The target was the DUF5348 domain-containing protein from Virgibacillus siamensis.

Target sequence: MTEGVMTYEYDRDAWVVEINGYQYTLFCGESFELIVGQRNIPSRLELGENWYIVMEGNVPFDLRISNVYHIYI

Starting nanobody (VHH), numbered sequentially along the chain: QVQLQESGGGLVQAGGSLRLSCAASGISLSGNAIAWYRQTPGKQRERIAIILEDGRIYYVDSVKGRFTISRDDAKNTMYLQMNSLIPEDTAVYYCNLRVRRGFDLDPFWGRGTQVTVSS

Here is the predicted structure of the unmutated complex.
Amino acid sequence: MTEGVMTYEYDRDAWVVEINGYQYTLFCGESFELIVGQRNIPSRLELGENWYIVMEGNVPFDLRISNVYHIYI
Amino acid sequence: QVQLQESGGGLVQAGGSLRLSCAASGISLSGNAIAWYRQTPGKQRERIAIILEDGRIYYVDSVKGRFTISRDDAKNTMYLQMNSLIPEDTAVYYCNLRVRRGFDLDPFWGRGTQVTVSS
């Protein structure tokens, strides 16, 4: 429903999203849309050996903990 | 009320072994991912071992072959067996339980237990 910025929080080993000035923790299995240019890609957050997302079509993509990601959630 | 409580830390000589335990209450370990982390002053907390919900196990390179994570769901307890300890393993060790959904939004953490390895 709303656009947010997803960032990694080292102390909690967790991804958080900031929406309208509030921070929410994403848990494993949480779904959102990854915003890449003009595309919104259905995705799900997962933890394996490292943090990754599973994009639509069962396509894994490793997250970089130093990056920020724009999402629609 | 969910609580995770570590035990088994302490002072040990290099080359020695310790077994850390983490007892959970208020929530079951069964079906959830479990992990051990460690932290030294001034450094970020590091996930060193994890058992995923599907049973896959991962270790960071620095502890592979020396540390073993395990669980005993009947006792609702997770363990970290630490062998061939070196001074670089000195840290506060934390247990961690990750639930998926339908529960708390945040992962559950223990309070930590100090491990000190003397040369």

All structures and binding outcomes described here were predicted by computation, and none was measured in an experiment.

## Variant 1: positions 33 and 103

The binder mutations Ala33→Met in CDR1 and Phe103→Gly in CDR3 were together predicted to improve binding. Ala33 had made no steady contact, whereas the longer methionine reached target Leu47, a plausible hydrophobic gain. Position 103 had no lasting contact before or after, and binder Leu105 lost its packing against target Phe27. Neither mutation was tested alone, and both were carried forward in the new parent sequence.

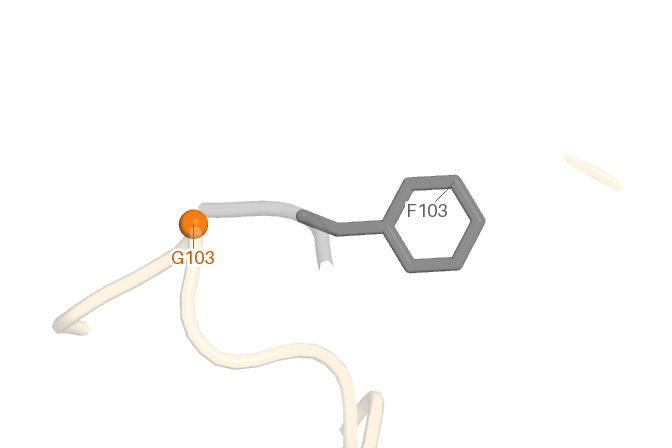
Phe103→Gly, with the old side chain gray and the new one orange; target residues, blue in close-ups, were too distant to be drawn here. These views use one predicted model apiece and draw its polar contacts as dashes; the text counts only contacts that most of the models share.

## Variant 2: positions 33 and 100

Met33→Trp with Arg100→Trp in CDR3 ranked far lower than the parent sequence, which was kept. Trp33 still lay against target Leu47 and also reached Cys28. Trp100 preserved the arginine's contact with target Cys28 but could not replace its salt bridge to Glu46. Losing that charge pair was a likely cost, although the added bulk at 33 may also have mattered.

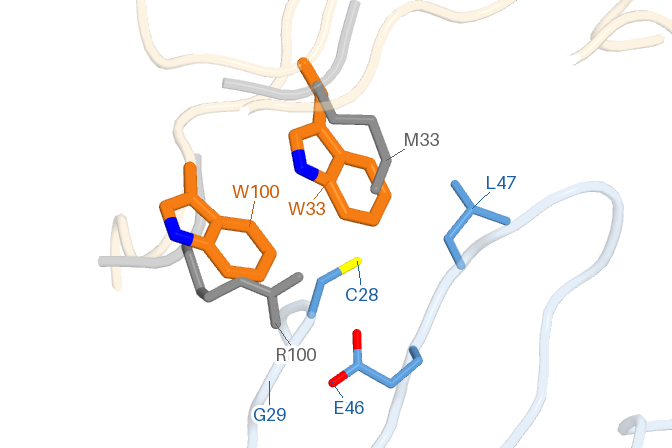
Arg100→Trp and Met33→Trp beside target Cys28, Gly29, Glu46 and Leu47.

## Variant 3: positions 98 and 102

Arg98→His and Gly102→Trp, both in CDR3, were predicted to weaken binding greatly and were dropped. Arg98 had held target Asp13 through a salt bridge and a hydrogen bond to its backbone, while resting against Leu47 and Trp51. Gly102 had only grazed target Phe27. The variant could not be placed reliably on the target, but a shorter, mostly neutral histidine seemed unlikely to reproduce the arginine's interactions.

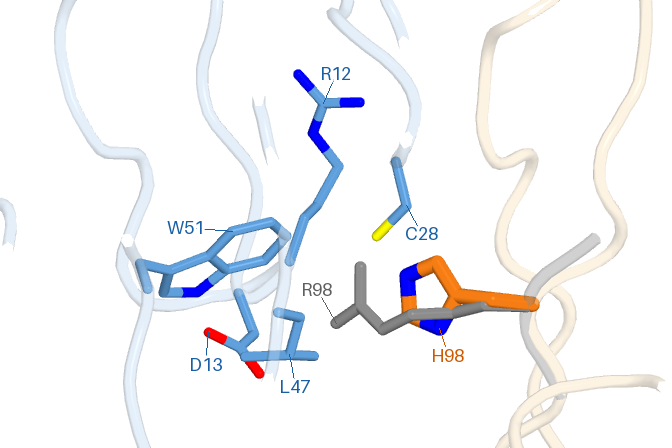
Arg98→His overlaid on the parent pose, with target Asp13, Leu47 and Trp51.

## Variant 4: positions 33 and 98

Combining Met33→Ser with Arg98→Gly was computed to be highly unfavorable, so the parent sequence stood. No dependable binding geometry emerged. Both original side chains had touched target Leu47, and Arg98 had also paired with target Asp13, so shortening them presumably removed hydrophobic and electrostatic support together.

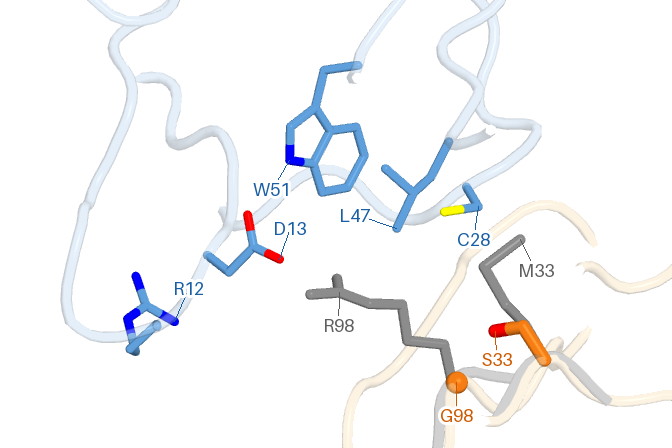
Arg98→Gly and Met33→Ser overlaid on the parent pose, near target Asp13, Cys28, Leu47 and Trp51.

## Variant 5: positions 56, 101 and 107

Arg56→Lys in CDR2, with Arg101→Leu and Pro107→Gln in CDR3, was predicted to strengthen binding. Pro107 had merely brushed target Arg12, whereas glutamine, which unlike proline can donate hydrogen bonds, bonded to that residue's backbone. Positions 56 and 101 had no steady contact before or after. The new bond was the most visible explanation, though its effect was not isolated. All three mutations entered the parent sequence.

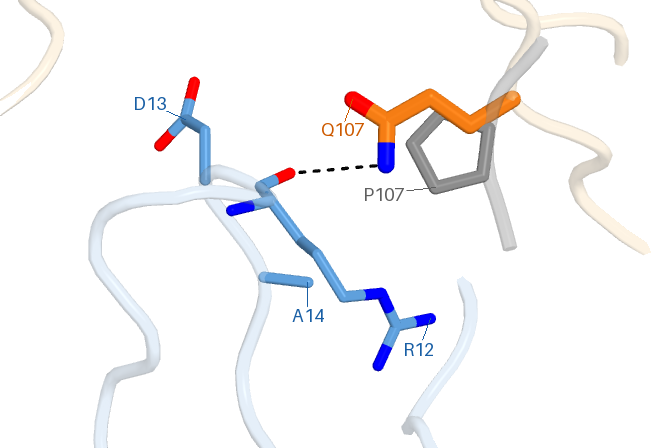
Pro107→Gln beside target Arg12, Asp13 and Ala14.

## Variant 6: positions 33 and 58

With Met33→Phe and the CDR2 mutation Tyr58→Phe, the variant ranked higher and became the parent sequence. Phe33 kept the contact with target Leu47 and extended to Cys28, suggesting that a ring covered this nonpolar patch better. Phe58 stayed against target Glu49 but no longer touched Gly48.

CDR3 contacts changed too. Binder Leu101 gained a backbone-to-backbone hydrogen bond with target Cys28 and packed against Gly29, while binder Arg100 lost a hydrogen bond to the Cys28 backbone.

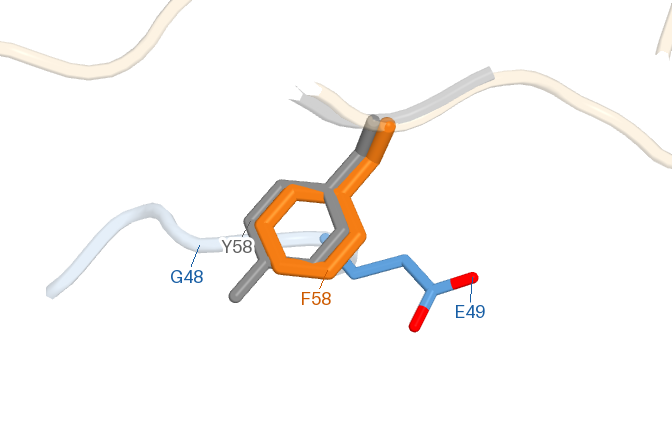
Tyr58→Phe next to target Gly48 and Glu49.

## Variant 7: positions 52, 104 and 106

Leu52→Gln in CDR2, with Asp104→Met and Asp106→Tyr in CDR3, was predicted to impair binding severely, and none was retained. Gln52 traded packing against target Gly48 for a hydrogen bond to the Leu47 backbone. Asp106 had rested on target Phe27 and Asp104 had grazed it, but neither replacement held a contact.

Despite some new packing elsewhere, binder Phe33 lost target Cys28, and binder Arg98 lost target Leu47 and Trp51. The new hydrogen bond apparently did not make up for this disruption.

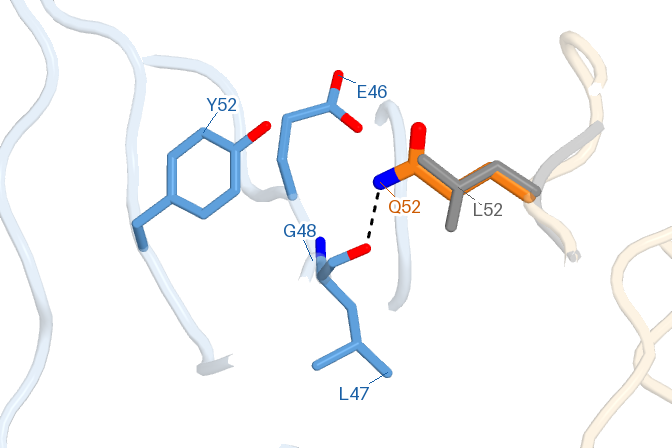
Leu52→Gln, with the parent binder overlaid on the new pose, near target Glu46, Leu47, Gly48 and Tyr52.

## Variant 8: positions 58, 101 and 107

The combination of Phe58→Ala, Leu101→Trp and Gln107→Val ranked far lower and was discarded. Ala58 touched target Gly48 instead of Glu49, and Trp101 lost the leucine's contacts with target Cys28 and Gly29. Val107 lay against target Arg12 without the hydrogen bond.

The pose also shifted, placing target Glu49 in a salt bridge with binder Lys64 but near the like-charged binder Asp61. Binder Phe33, Leu52 and Arg98 each lost packing, so the cost was probably spread across the interface.

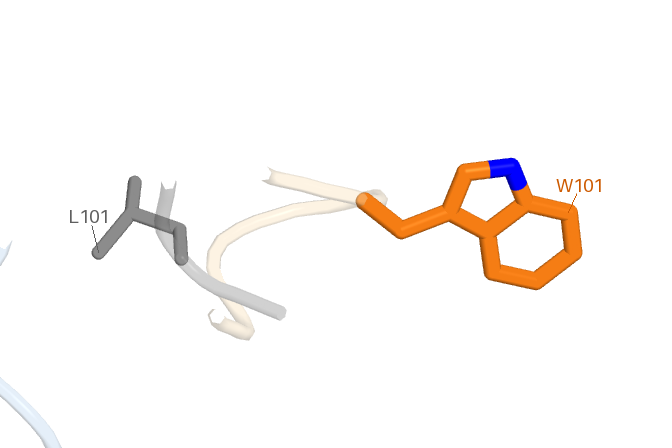
Leu101→Trp, with the parent binder overlaid on the new pose and no target residue near enough to draw.

## Variant 9: positions 58 and 101

Phe58→Asn and Leu101→Phe were computed to be strongly unfavorable, leaving the parent sequence unchanged. Asn58 contacted target Gly48 in place of Glu49. Phe101 kept neither the backbone bond to target Cys28 nor the packing against Gly29, and binder Arg100 also came away from Cys28. As with tryptophan, an aromatic residue at 101 may have unseated the loop, though both variants also lacked the ring at 58.

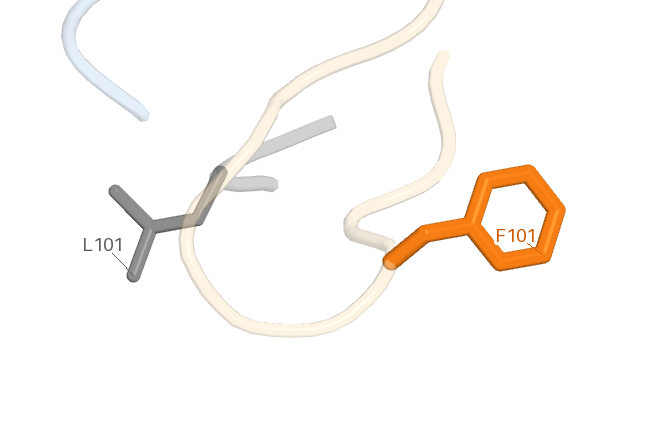
Leu101→Phe, with the parent binder overlaid on the new pose and no target residue within drawing range.

## Variant 10: positions 50 and 100

Ile50→Val in CDR2 and Arg100→Leu were predicted to weaken binding sharply and were not kept. The modelled complex was too uncertain to show new contacts. In the parent sequence, Ile50 had touched target Leu47, and Arg100 had engaged target Cys28 and Glu46. Leucine could offer the glutamate no charge, and the smaller valine may have covered Leu47 less well.

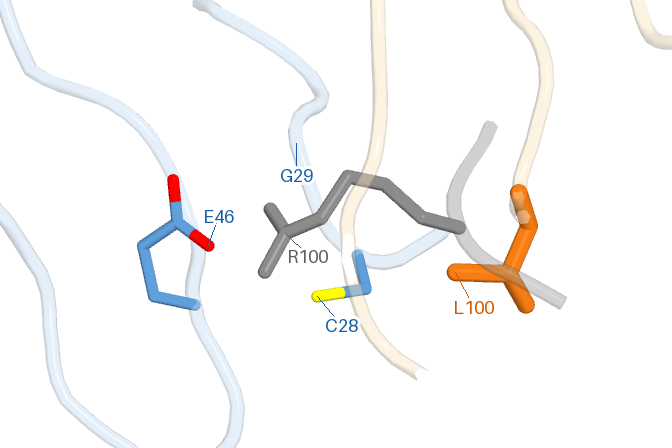
Arg100→Leu with target Cys28, Gly29 and Glu46.

## Variant 11: positions 34 and 58

Ile34→Val in CDR1 and the reversion Phe58→Tyr left predicted binding about the same, and the parent sequence was retained. Position 34 made no steady contact either way, while Tyr58 regained target Gly48 alongside Glu49. The hydroxyl therefore appeared to matter little, which pointed indirectly to Phe33 as the more useful mutation in variant 6.

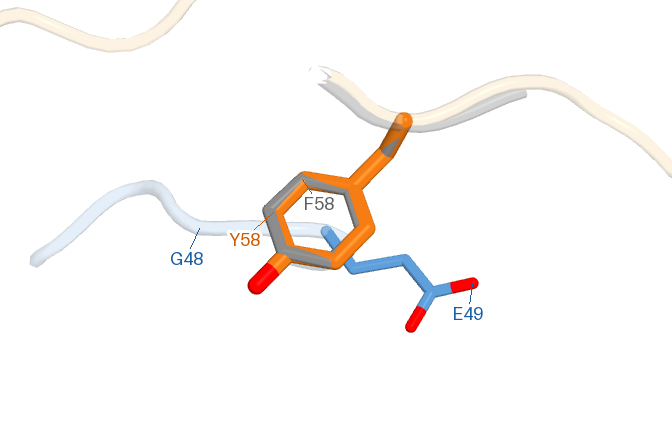
Phe58→Tyr beside target Gly48 and Glu49.

## Variant 12: positions 103 and 107

Restoring starting residues through Gly103→Phe and Gln107→Pro was predicted to impair binding, so neither was adopted. Phe103 packed against target Phe27, which glycine had only skimmed, and binder Asp106 gained a salt bridge to target Arg12. Pro107, however, gave up the hydrogen bond to the Arg12 backbone. That bond, or the loop freedom allowed by glycine and glutamine, may have been worth more than the added contacts.

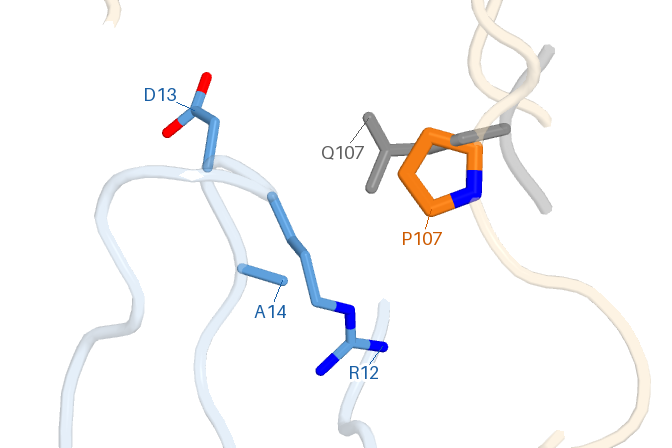
Gln107→Pro beside target Arg12, Asp13 and Ala14.

## Variant 13: positions 58, 98 and 101

A variant carrying Phe58→Lys, Arg98→His and Leu101→Tyr ranked far below the parent sequence and was set aside. It gave no trustworthy pose, so any pairing of Lys58 with target Glu49 remained unknown. The result fitted a need for Arg98 at target Asp13, but the mutations also put at risk the ring packing against Glu49 and the backbone bond to target Cys28.

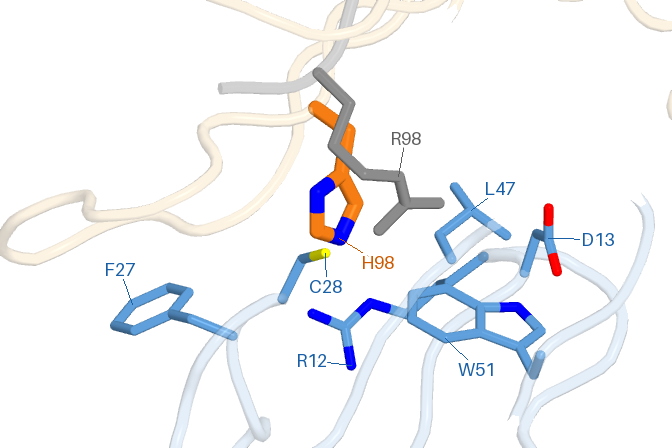
Arg98→His among target Arg12, Asp13, Phe27, Cys28, Leu47 and Trp51.

## Variant 14: positions 50, 100 and 107

Ile50→Phe, Arg100→Gln and Gln107→Trp were together computed to be very unfavorable and went no further. The binder's placement was unresolved. Neutral glutamine could not have kept the salt bridge to target Glu46. The large rings might also have fitted poorly where Ile50 had met target Leu47 and Gln107 had bonded to target Arg12.

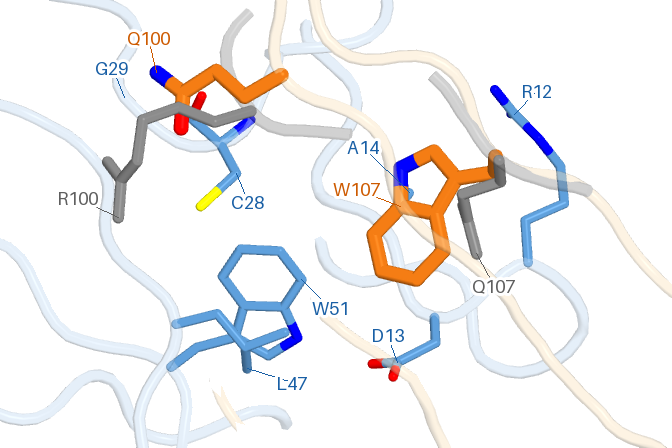
Gln107→Trp and Arg100→Gln overlaid on the parent pose, near target Arg12, Asp13, Cys28 and Gly29.

## Variant 15: positions 58, 59 and 100

Phe58→Glu and Tyr59→Leu in CDR2, with Arg100→Lys, were predicted to weaken binding greatly, and the parent sequence stayed. No reliable complex was obtained. Phe58 had lain against target Glu49, with Tyr59 at its fringe, so a glutamate at 58 may have been repelled. Lysine preserved the charge that had paired with target Glu46, but the accompanying mutations left it unclear whether it could replace arginine.

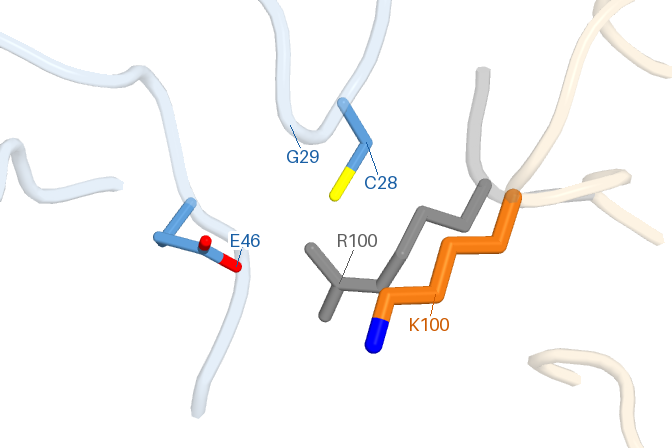
Arg100→Lys overlaid on the parent pose, with target Cys28, Gly29 and Glu46.

## Variant 16: positions 50, 58 and 101

Ile50→Phe, Phe58→Tyr and Leu101→His ranked much lower as a set and were not carried forward. Phe50 and Tyr58 kept their contacts with target Leu47 and Glu49, respectively, and each added Gly48. His101 lost the hold on target Cys28 and Gly29.

Binder Phe33 and Leu52 lost packing, and binder Arg47 exchanged its hydrogen bond to the target Glu49 backbone for contact with target Leu47. Glu49 again sat by binder Lys64 and Asp61. Since Tyr58 had been tolerated in variant 11, the mutations at 50 and 101 were the likelier causes.

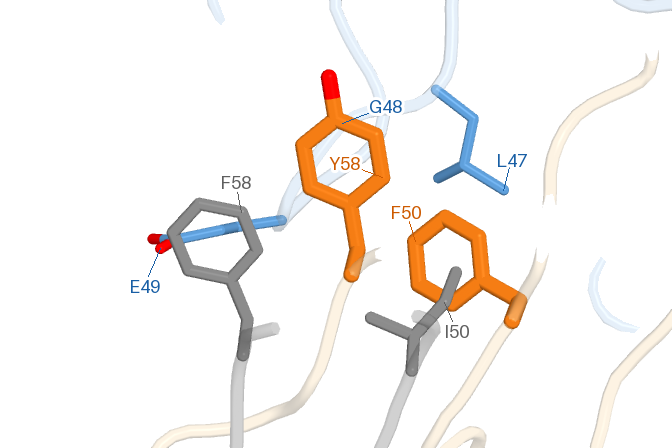
Ile50→Phe and Phe58→Tyr beside target Leu47, Gly48 and Glu49.

## The final design and what the predictions favored

The best design was variant 6, which ranked far higher than the start. It carried Ala33→Phe, Arg56→Lys, Tyr58→Phe, Arg101→Leu, Phe103→Gly and Pro107→Gln, and its interface was predicted with confidence.

Final sequence: QVQLQESGGGLVQAGGSLRLSCAASGISLSGNFIAWYRQTPGKQRERIAIILEDGKIFYVDSVKGRFTISRDDAKNTMYLQMNSLIPEDTAVYYCNLRVRLGGDLDQFWGRGTQVTVSS

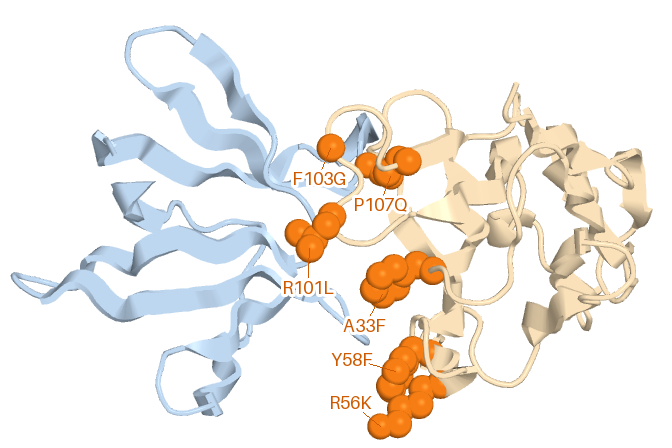
The final complex, with the target pale blue, the binder pale orange and side chains that differed from the start as orange spheres.

The predictions favored arginines facing the target's acidic residues: binder Arg98 at Asp13 and binder Arg100 at Glu46. Every variant that replaced either ranked far lower, though always with other mutations present. The unmutated framework also took part, with binder Tyr37 and Arg47 at target Asp13, and binder Gln44, Arg45 and Trp109 along target Tyr10, Asp11 and Arg12.

Around target Cys28, Leu47 and Gly48, the preferred binder surface was hydrophobic, formed by Phe33, Ile50 and Leu52. Either phenylalanine or tyrosine at 58 suited target Glu49. In CDR3, the predictions favored leucine at 101, glycine at 103 and glutamine at 107, a combination that allowed hydrogen bonds to the target backbone at Cys28 and Arg12.

The predictions argued against removing either CDR3 arginine, placing aromatic residues at 50 or 101, or giving up the ring at 58, although each warning rested on combined mutations. They also disfavored new contacts gained at the expense of the existing packing and backbone hydrogen bonds.